The target was a DsrE/DsrF-like family protein from Bacillales.

Target sequence: MHIGIMITAAPGSASLFTAERLIRAVLARQWNISLFFMDNGVQAMNRFLPLLTDGQPPSSENRLQCIVCAHNCEERGIQISSEIKAGSQADWARIVNEAERVMVFG

Starting nanobody, numbered sequentially along the chain: DVQLVESGGGVVQPGGSLRLSCVASGYTSGIFLMGWYRQAPGKEREKVAHIWDTGSANYADSAKGRFTISRDESKNTVYLQMNSLRPEDTAAYYCRADVGFFGPSYWGQGTLVTVSS

Computed backbone of the complex, before any changes:
């Protein structure tokens, strides 16, 4: 099962808190998540770094992929962690094509 | 299925350089991620570097500053430029390709790199 999640909600929002709880529950089911940050959501990407496999050898256990809109990061002077793919809305379109379900938290 | 063929391995003295190449064939969809892994005798296979289809890259700590991963325009070939090689870089180097966000993953047969004086 592959779920795509877009985050546009800023840190401190109830929407982001809900998204984080949902993501942990989905990962506990051993389902796959593509997590895409854009707009003000780019400010939240580092909150999810502890959920990523930290670049260790290939593992079937890596069920979370994080992608961030590079343009929105540049606009805000935000550095992108090397564990997160610097991408664009083209990556979101690809997620929509590949995921069985998509959700937006704004 | 994707088939991966590595080349560029060899024997080099400490401080030397090698450039590994990996050519992908047989796939019908875009490859999401390509990377280089290595396995020294008696050790587990470990990531050296990977590169997403957008060109952004991630490096293991042991590779940072010495190795550069790159991917050509067609996304069918990935390179690993290895500079300032050390004896501890001696290993079999394997190419990996992931077709989707979560696999399937494909592996090459490996190319041997030996760094010794």
């Amino acid at each position: 099962m592959h779920i795509g999640i877009m985050i546009t909600a800023a840190p401190g929002s109830a929407s982001l808190f809900t998204a984080e709880r949902l993501i942990r529950a989905v990962l506990a089911r051993q389902w796959n998540i593509s997590l895409f940050f854009m707009d003000n959501g780019v400010q939240a990407m580092n909150r999810f770094l502890p959920l990523l496999t930290d670049g260790q050898p290939p593992s079937s256990e890596n069920r979370l992929q994080c992608i961030v809109c590079a343009h929105n990061c540049e606009e805000r002077g935000i550095q992108i962690s090397s564990e997160i793919k610097a991408g664009s809305q083209a990556d979101w379109a690809r997620i929509v094509n590949e995921a069985e379900r998509v959700m937006v938290f704004g | 299925d994707v088939q991966l063929v590595e080349s560029g391995g060899g024997v080099v003295q400490p401080g030397g350089s090698l450039r590994l190449s990996c050519v992908a064939s047989g796939y019908t969809s875009g490859i999401f991620l390509m990377g280089w892994y290595r396995q020294a005798p008696g050790k587990e296979r470990e990531k050296v570097a990977h590169i997403w289809d957008t060109g952004s890259a991630n490096y293991a700590d042991s590779a940072k500053g010495r190795f550069t991963i790159s991917r050509d325009e067609s996304k069918n070939t990935v390179y690993l430029q290895m500079n300032s090689l050390r004896p501890e870089d001696t290993a079999a180097y394997y190419c990996r390709a992931d077709v989707g966000f979560f696999g399937p993953s494909y592996w090459g047969q490996g190319t041997l790199v030996t760094v010794s004086s």

All structures and binding outcomes described here were predicted computationally rather than measured.

The first mutant carried N58Y in CDR2, where the binder's Asn58 had hydrogen-bonded to the side chain and backbone of target Ser82. The replacement was predicted to be favorable for binding, and the mutant became the working design. Tyr58 lay against target Pro57, Pro58, Ser82 and Glu83, while binder Lys47 and His50 gained contacts with the proline pair. A broad ring probably suited these nonpolar prolines better than a small amide.

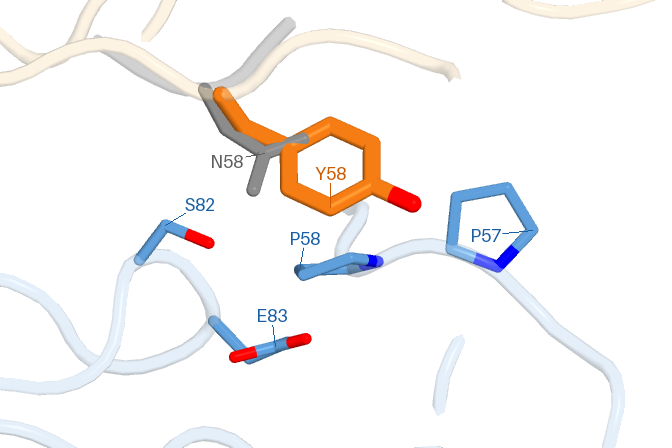
N58Y, with the old side chain in gray, the new one in orange, and target Pro57, Pro58, Ser82 and Glu83 in blue. Throughout, dashed lines are the polar contacts of just the one model drawn; the text goes by what most predictions agree on, which may be fewer bonds.

F102L altered a CDR3 ring that had rested on target His2, Asn32, Ile33, Arg63 and Gln65. Compared with the working design, it was predicted to reduce affinity sharply. The mutant could not be placed reliably on the target, suggesting that leucine was a poor substitute for a flat ring spanning this patch.

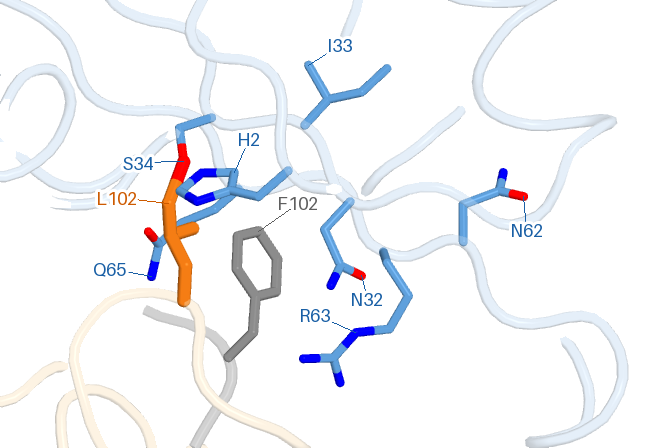
F102L beside target His2, Asn32, Ile33, Arg63 and Gln65.

In CDR1, F32N replaced a phenylalanine that had leaned on target Lys85. The modelled grip on the target tightened, and the replacement was kept. Binder Asn32 hydrogen-bonded to target Lys85 and touched Arg94, although some CDR2 contacts with target Pro58 and Ile84 were lost. A compact hydrogen-bond acceptor plausibly matched the basic side chains better than a hydrophobic ring.

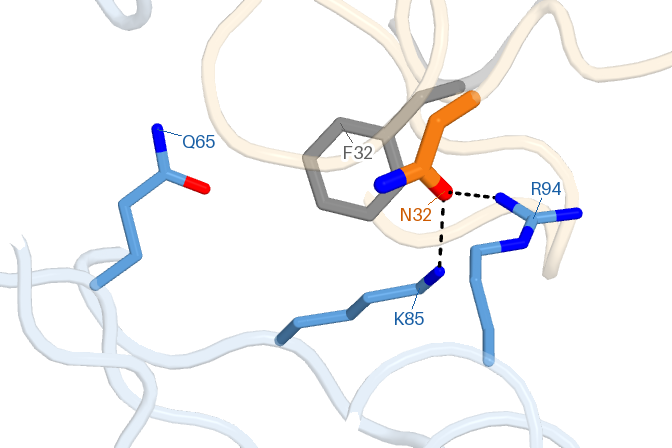
F32N with target Gln65, Lys85 and Arg94.

N32E then exchanged that amide, next to target Lys85 and Arg94, for a longer, acidic side chain. It was computed to be strongly unfavorable for binding. No dependable complex emerged, despite the apparent charge match. Glutamate may have been too long, or repelled by binder Asp53 and target Asp91, which already lay close together.

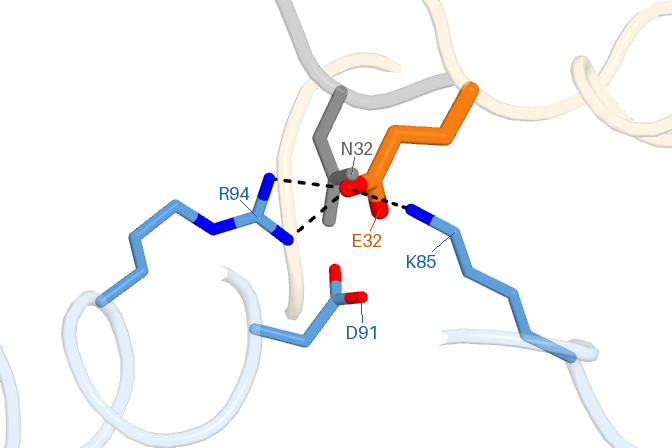
N32E near target Lys85, Asp91 and Arg94.

F101L changed a CDR3 residue that had packed against target Gln65, Ile67, Arg94 and Ile95, its backbone hydrogen-bonding to Gln65 and Glu98. Relative to the working design, it was predicted to reduce affinity. Leu101 kept the backbone bonds but traded packing on target Gln65 and Ile67 for His2 and Glu98. The larger ring apparently bridged the target's strand and helix more effectively.

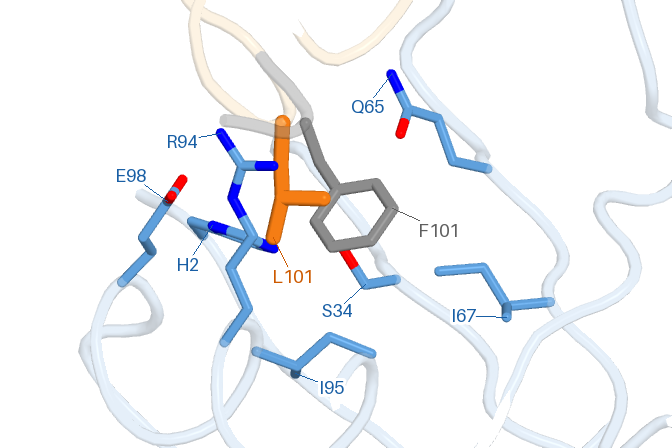
F101L among target His2, Gln65, Ile67, Arg94, Ile95 and Glu98.

N32W put an indole in place of the binder amide that contacted target Lys85 and Arg94. The predicted grip loosened. Trp32 lay against target Gln65 and Lys85 without the hydrogen bond, and binder Ser56 lost its bond to the backbone of target Ala86. As with phenylalanine, aromatic packing seemed worth less here than a polar contact.

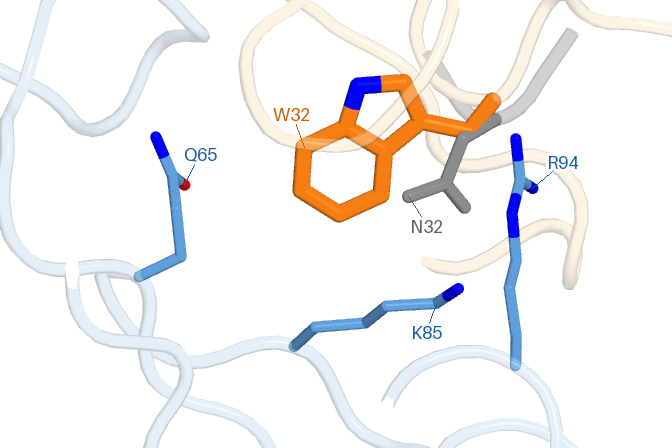
N32W alongside target Gln65, Lys85 and Arg94.

R96Y/G100L changed two CDR3 residues at the fringe of the interface: Arg96 had grazed target Ser59 and Ser60, and Gly100 had grazed target Glu98. The pair was predicted to be highly unfavorable for binding, and no trustworthy binding mode was found. Losing the charge or the glycine's flexibility might have disturbed the loop, but neither replacement was tested alone.

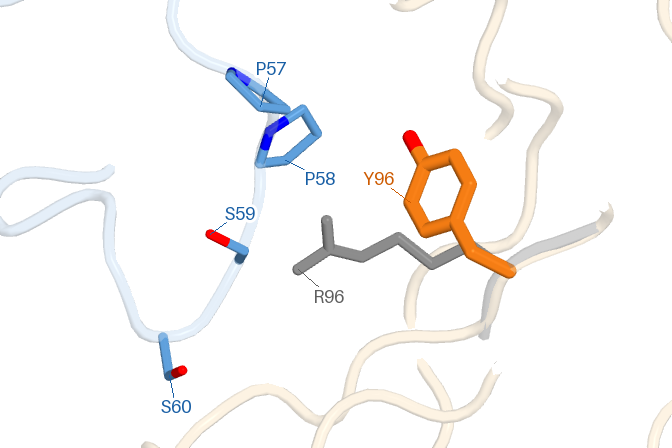
R96Y, with the mutant overlaid on the earlier design's pose, near target Pro57, Pro58, Ser59 and Ser60.

D98M removed a CDR3 carboxylate that had only brushed target Ser59. Compared with the working design, it was expected to enhance affinity, and it was carried forward. Met98 itself scarcely reached target Gln65, but binder Phe101 gained packing on target Lys85 and Asp91, as did binder Phe102 on target Leu64. The benefit may therefore have come from the way the loop settled.

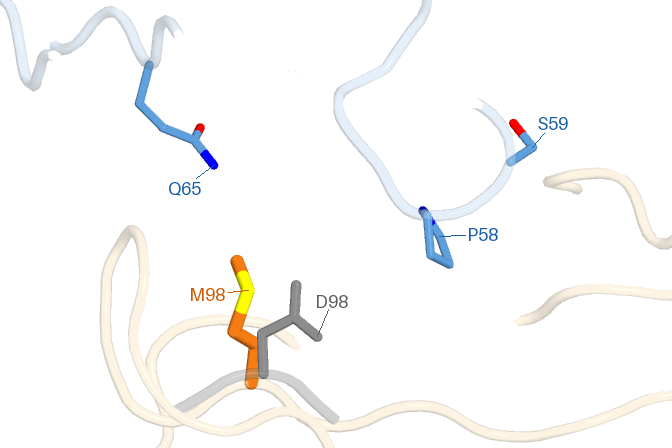
D98M with target Pro58, Ser59 and Gln65.

T54I altered a CDR2 threonine that had rested on target Lys85 and hydrogen-bonded to the backbone of Ala86. The computed grip loosened greatly, leaving the binder's position uncertain. Isoleucine is also branched but is bulkier and has no hydroxyl, so a lost hydrogen bond or crowding was the likely cause.

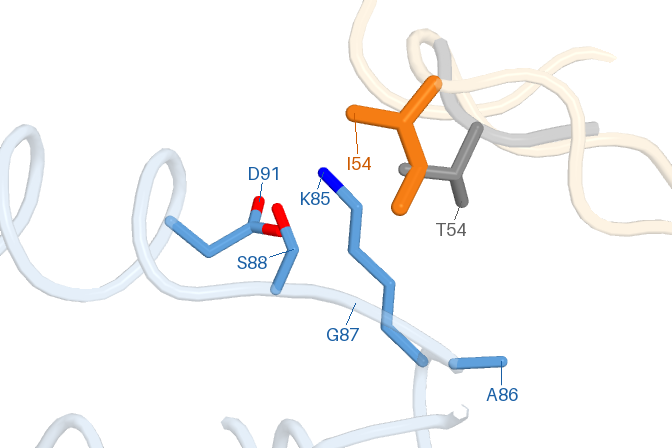
T54I beside target Lys85, Ala86, Gly87 and Asp91.

In L33E/F101Y, binder Leu33 had made no persistent target contact, whereas Phe101 had packed against target Gln65, Ile67, Lys85, Asp91, Arg94 and Ile95. The combination was predicted to be favorable for binding, and both replacements were retained. The pose shifted, and Tyr101 kept much of the packing while adding hydrogen bonds to target Lys85 and Asp91. Binder Glu33 only skimmed target Gln65. The new hydroxyl offered a plausible explanation, but its contribution could not be separated from that of L33E.

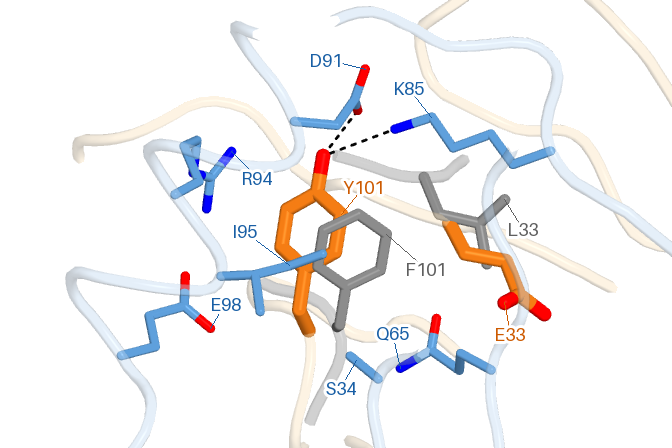
L33E/F101Y with target Ser34, Gln65, Lys85, Asp91, Arg94, Ile95 and Glu98.

M98D restored the binder's original aspartate where methionine had come to rest against target Gln65. Against the working design, it was predicted to enhance affinity, and it was adopted. The pose moved again, and Asp98 hydrogen-bonded to target Ser60. Because the opposite replacement had helped earlier, the preference at this position appeared to depend on the surrounding sequence and pose.

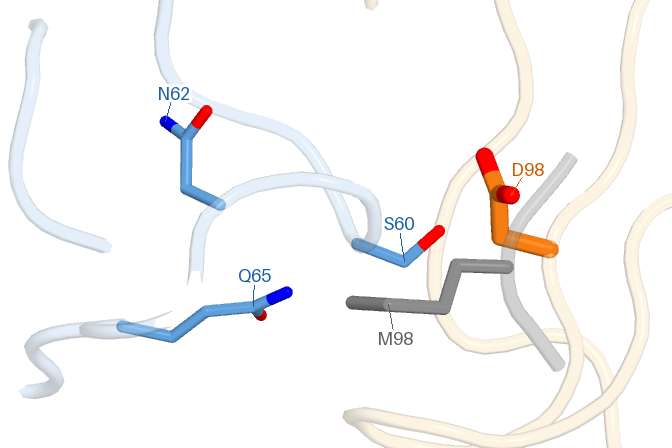
M98D near target Ser60, Asn62 and Gln65.

Y101H replaced the tyrosine that had packed against target Ile67, Arg94 and Ile95 and hydrogen-bonded to Lys85 and Asp91. The modelled grip loosened. His101 bonded to target Glu98 and still touched Arg94, but lost both isoleucines and the bonds to Lys85 and Asp91. The smaller, more polar ring probably could not serve the hydrophobic and charged parts of this site at once.

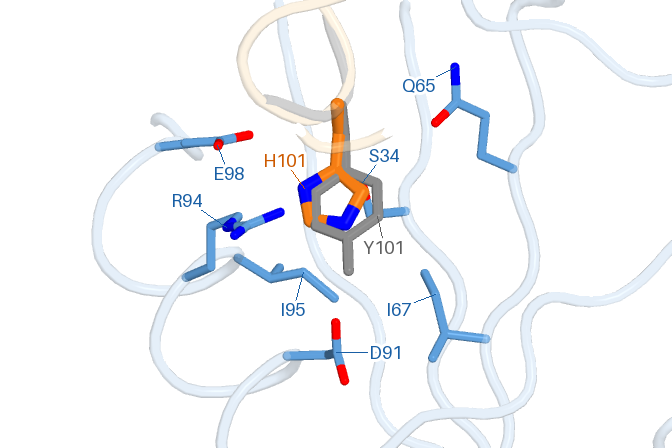
Y101H among target Gln65, Ile67, Asp91, Arg94, Ile95 and Glu98.

F102Q introduced an amide where the binder's ring had covered target His2, Asn32, Ile33, Arg63 and Gln65. It was computed to be unfavorable for binding. Of those partners Gln102 retained only His2, to which it hydrogen-bonded, while its backbone bonded to target Glu98. These polar contacts apparently did not make up for the lost aromatic surface.

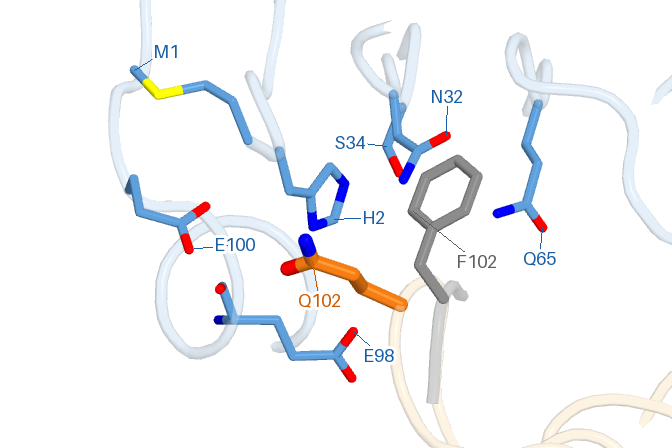
F102Q with target His2, Asn32, Ser34, Gln65 and Glu98.

N32F/Y58N returned two binder positions to their starting residues. Asn32 had been hydrogen-bonding to target Lys85 and Arg94, and Tyr58 had lain against target Pro57, Pro58 and Ser82. Compared with the working design, the pair was predicted to reduce affinity substantially. Phe32 offered only packing, Asn58 regained its bonds to target Ser82 but missed Pro58, and binder Tyr101 lost its bond to target Lys85. This agreed with the earlier single replacements, although the share of each was unresolved.

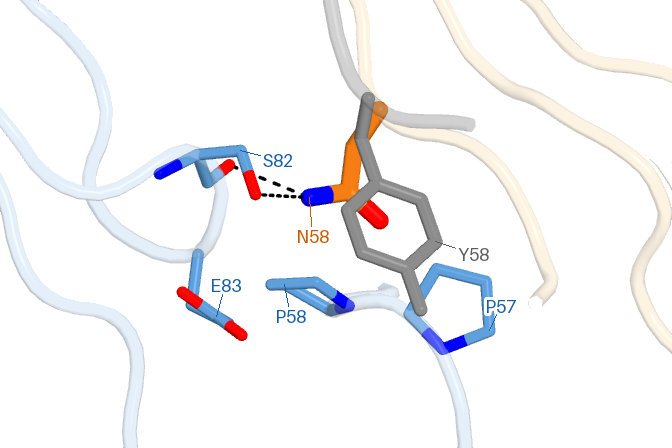
Y58N beside target Pro57, Pro58, Ser82 and Glu83.

S56D/Y101W replaced a CDR2 serine bonded to the backbone of target Ala86, together with the tyrosine bonded to target Lys85 and Asp91. The predicted grip slackened markedly. Trp101 packed broadly but made no side-chain hydrogen bonds, Asp56 hardly reached target Ala86, and binder Thr54 lost contact with target Lys85 and Ala86. The added charge, the larger ring or both could have unseated this part of CDR2.

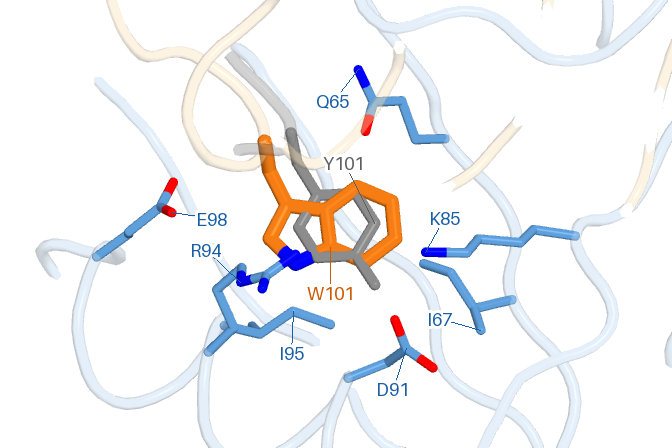
Y101W among target Gln65, Ile67, Lys85, Asp91, Arg94 and Ile95.

H50S shortened a CDR2 residue that had no lasting target contact in the working design. It was predicted to be unfavorable for binding. Ser50 made no such contact either, so the interface contacts did not explain the result.

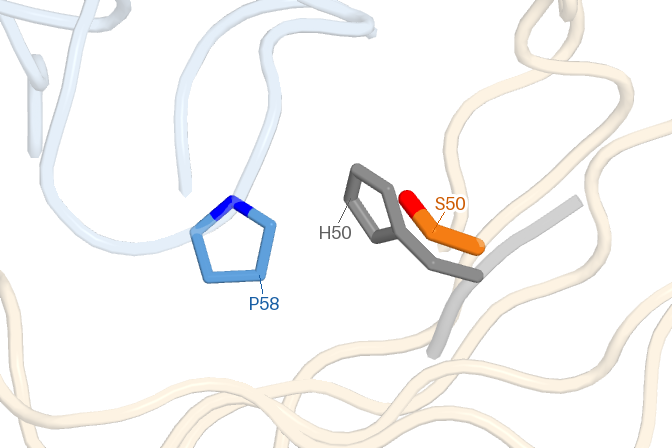
H50S with target Pro58.

The best design overall was the working design reached after M98D. It carried F32N/L33E/N58Y/F101Y, had a confidently modelled interface, and was predicted to bind far better than the starting nanobody.

Final sequence: DVQLVESGGGVVQPGGSLRLSCVASGYTSGINEMGWYRQAPGKEREKVAHIWDTGSAYYADSAKGRFTISRDESKNTVYLQMNSLRPEDTAAYYCRADVGYFGPSYWGQGTLVTVSS

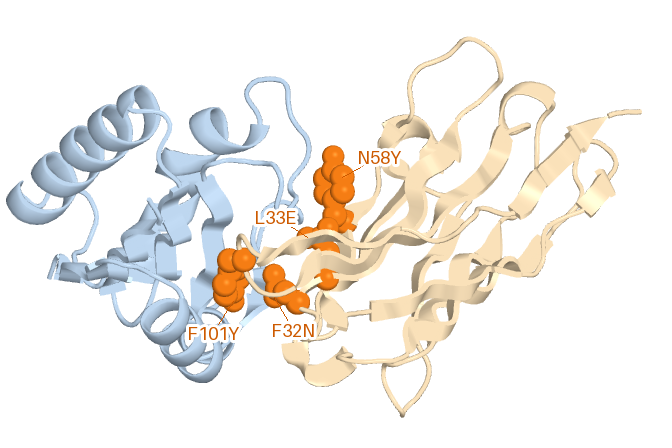
The whole final complex, with the target in pale blue, the binder in pale orange, and side chains that differ from the start as orange spheres.

Taken together, the predictions favored a binder with aromatic residues at positions 58, 101 and 102. Tyrosine at 58 suited target Pro57 and Pro58, and phenylalanine at 102 suited the patch around target His2, Ile33 and Arg63. Position 101 called for a ring reaching target Ile67 and Ile95; tyrosine, introduced together with binder Glu33, also bonded to target Lys85 and Asp91.

Around target Lys85, Ala86 and Arg94, the predictions favored compact polar side chains on the binder: a neutral asparagine at 32 and threonine at 54. Binder Ser56 also bonded here, and binder Asp53, which was never varied, formed salt bridges with the basic pair. In the final pose, aspartate at binder position 98 was preferred beside target Ser60.

The predictions argued against smaller side chains at binder positions 101 and 102, aromatic residues or glutamate at 32, isoleucine at 54, and the R96Y/G100L and S56D/Y101W pairs. They also favored keeping binder His50, even though it made no steady contact with the target.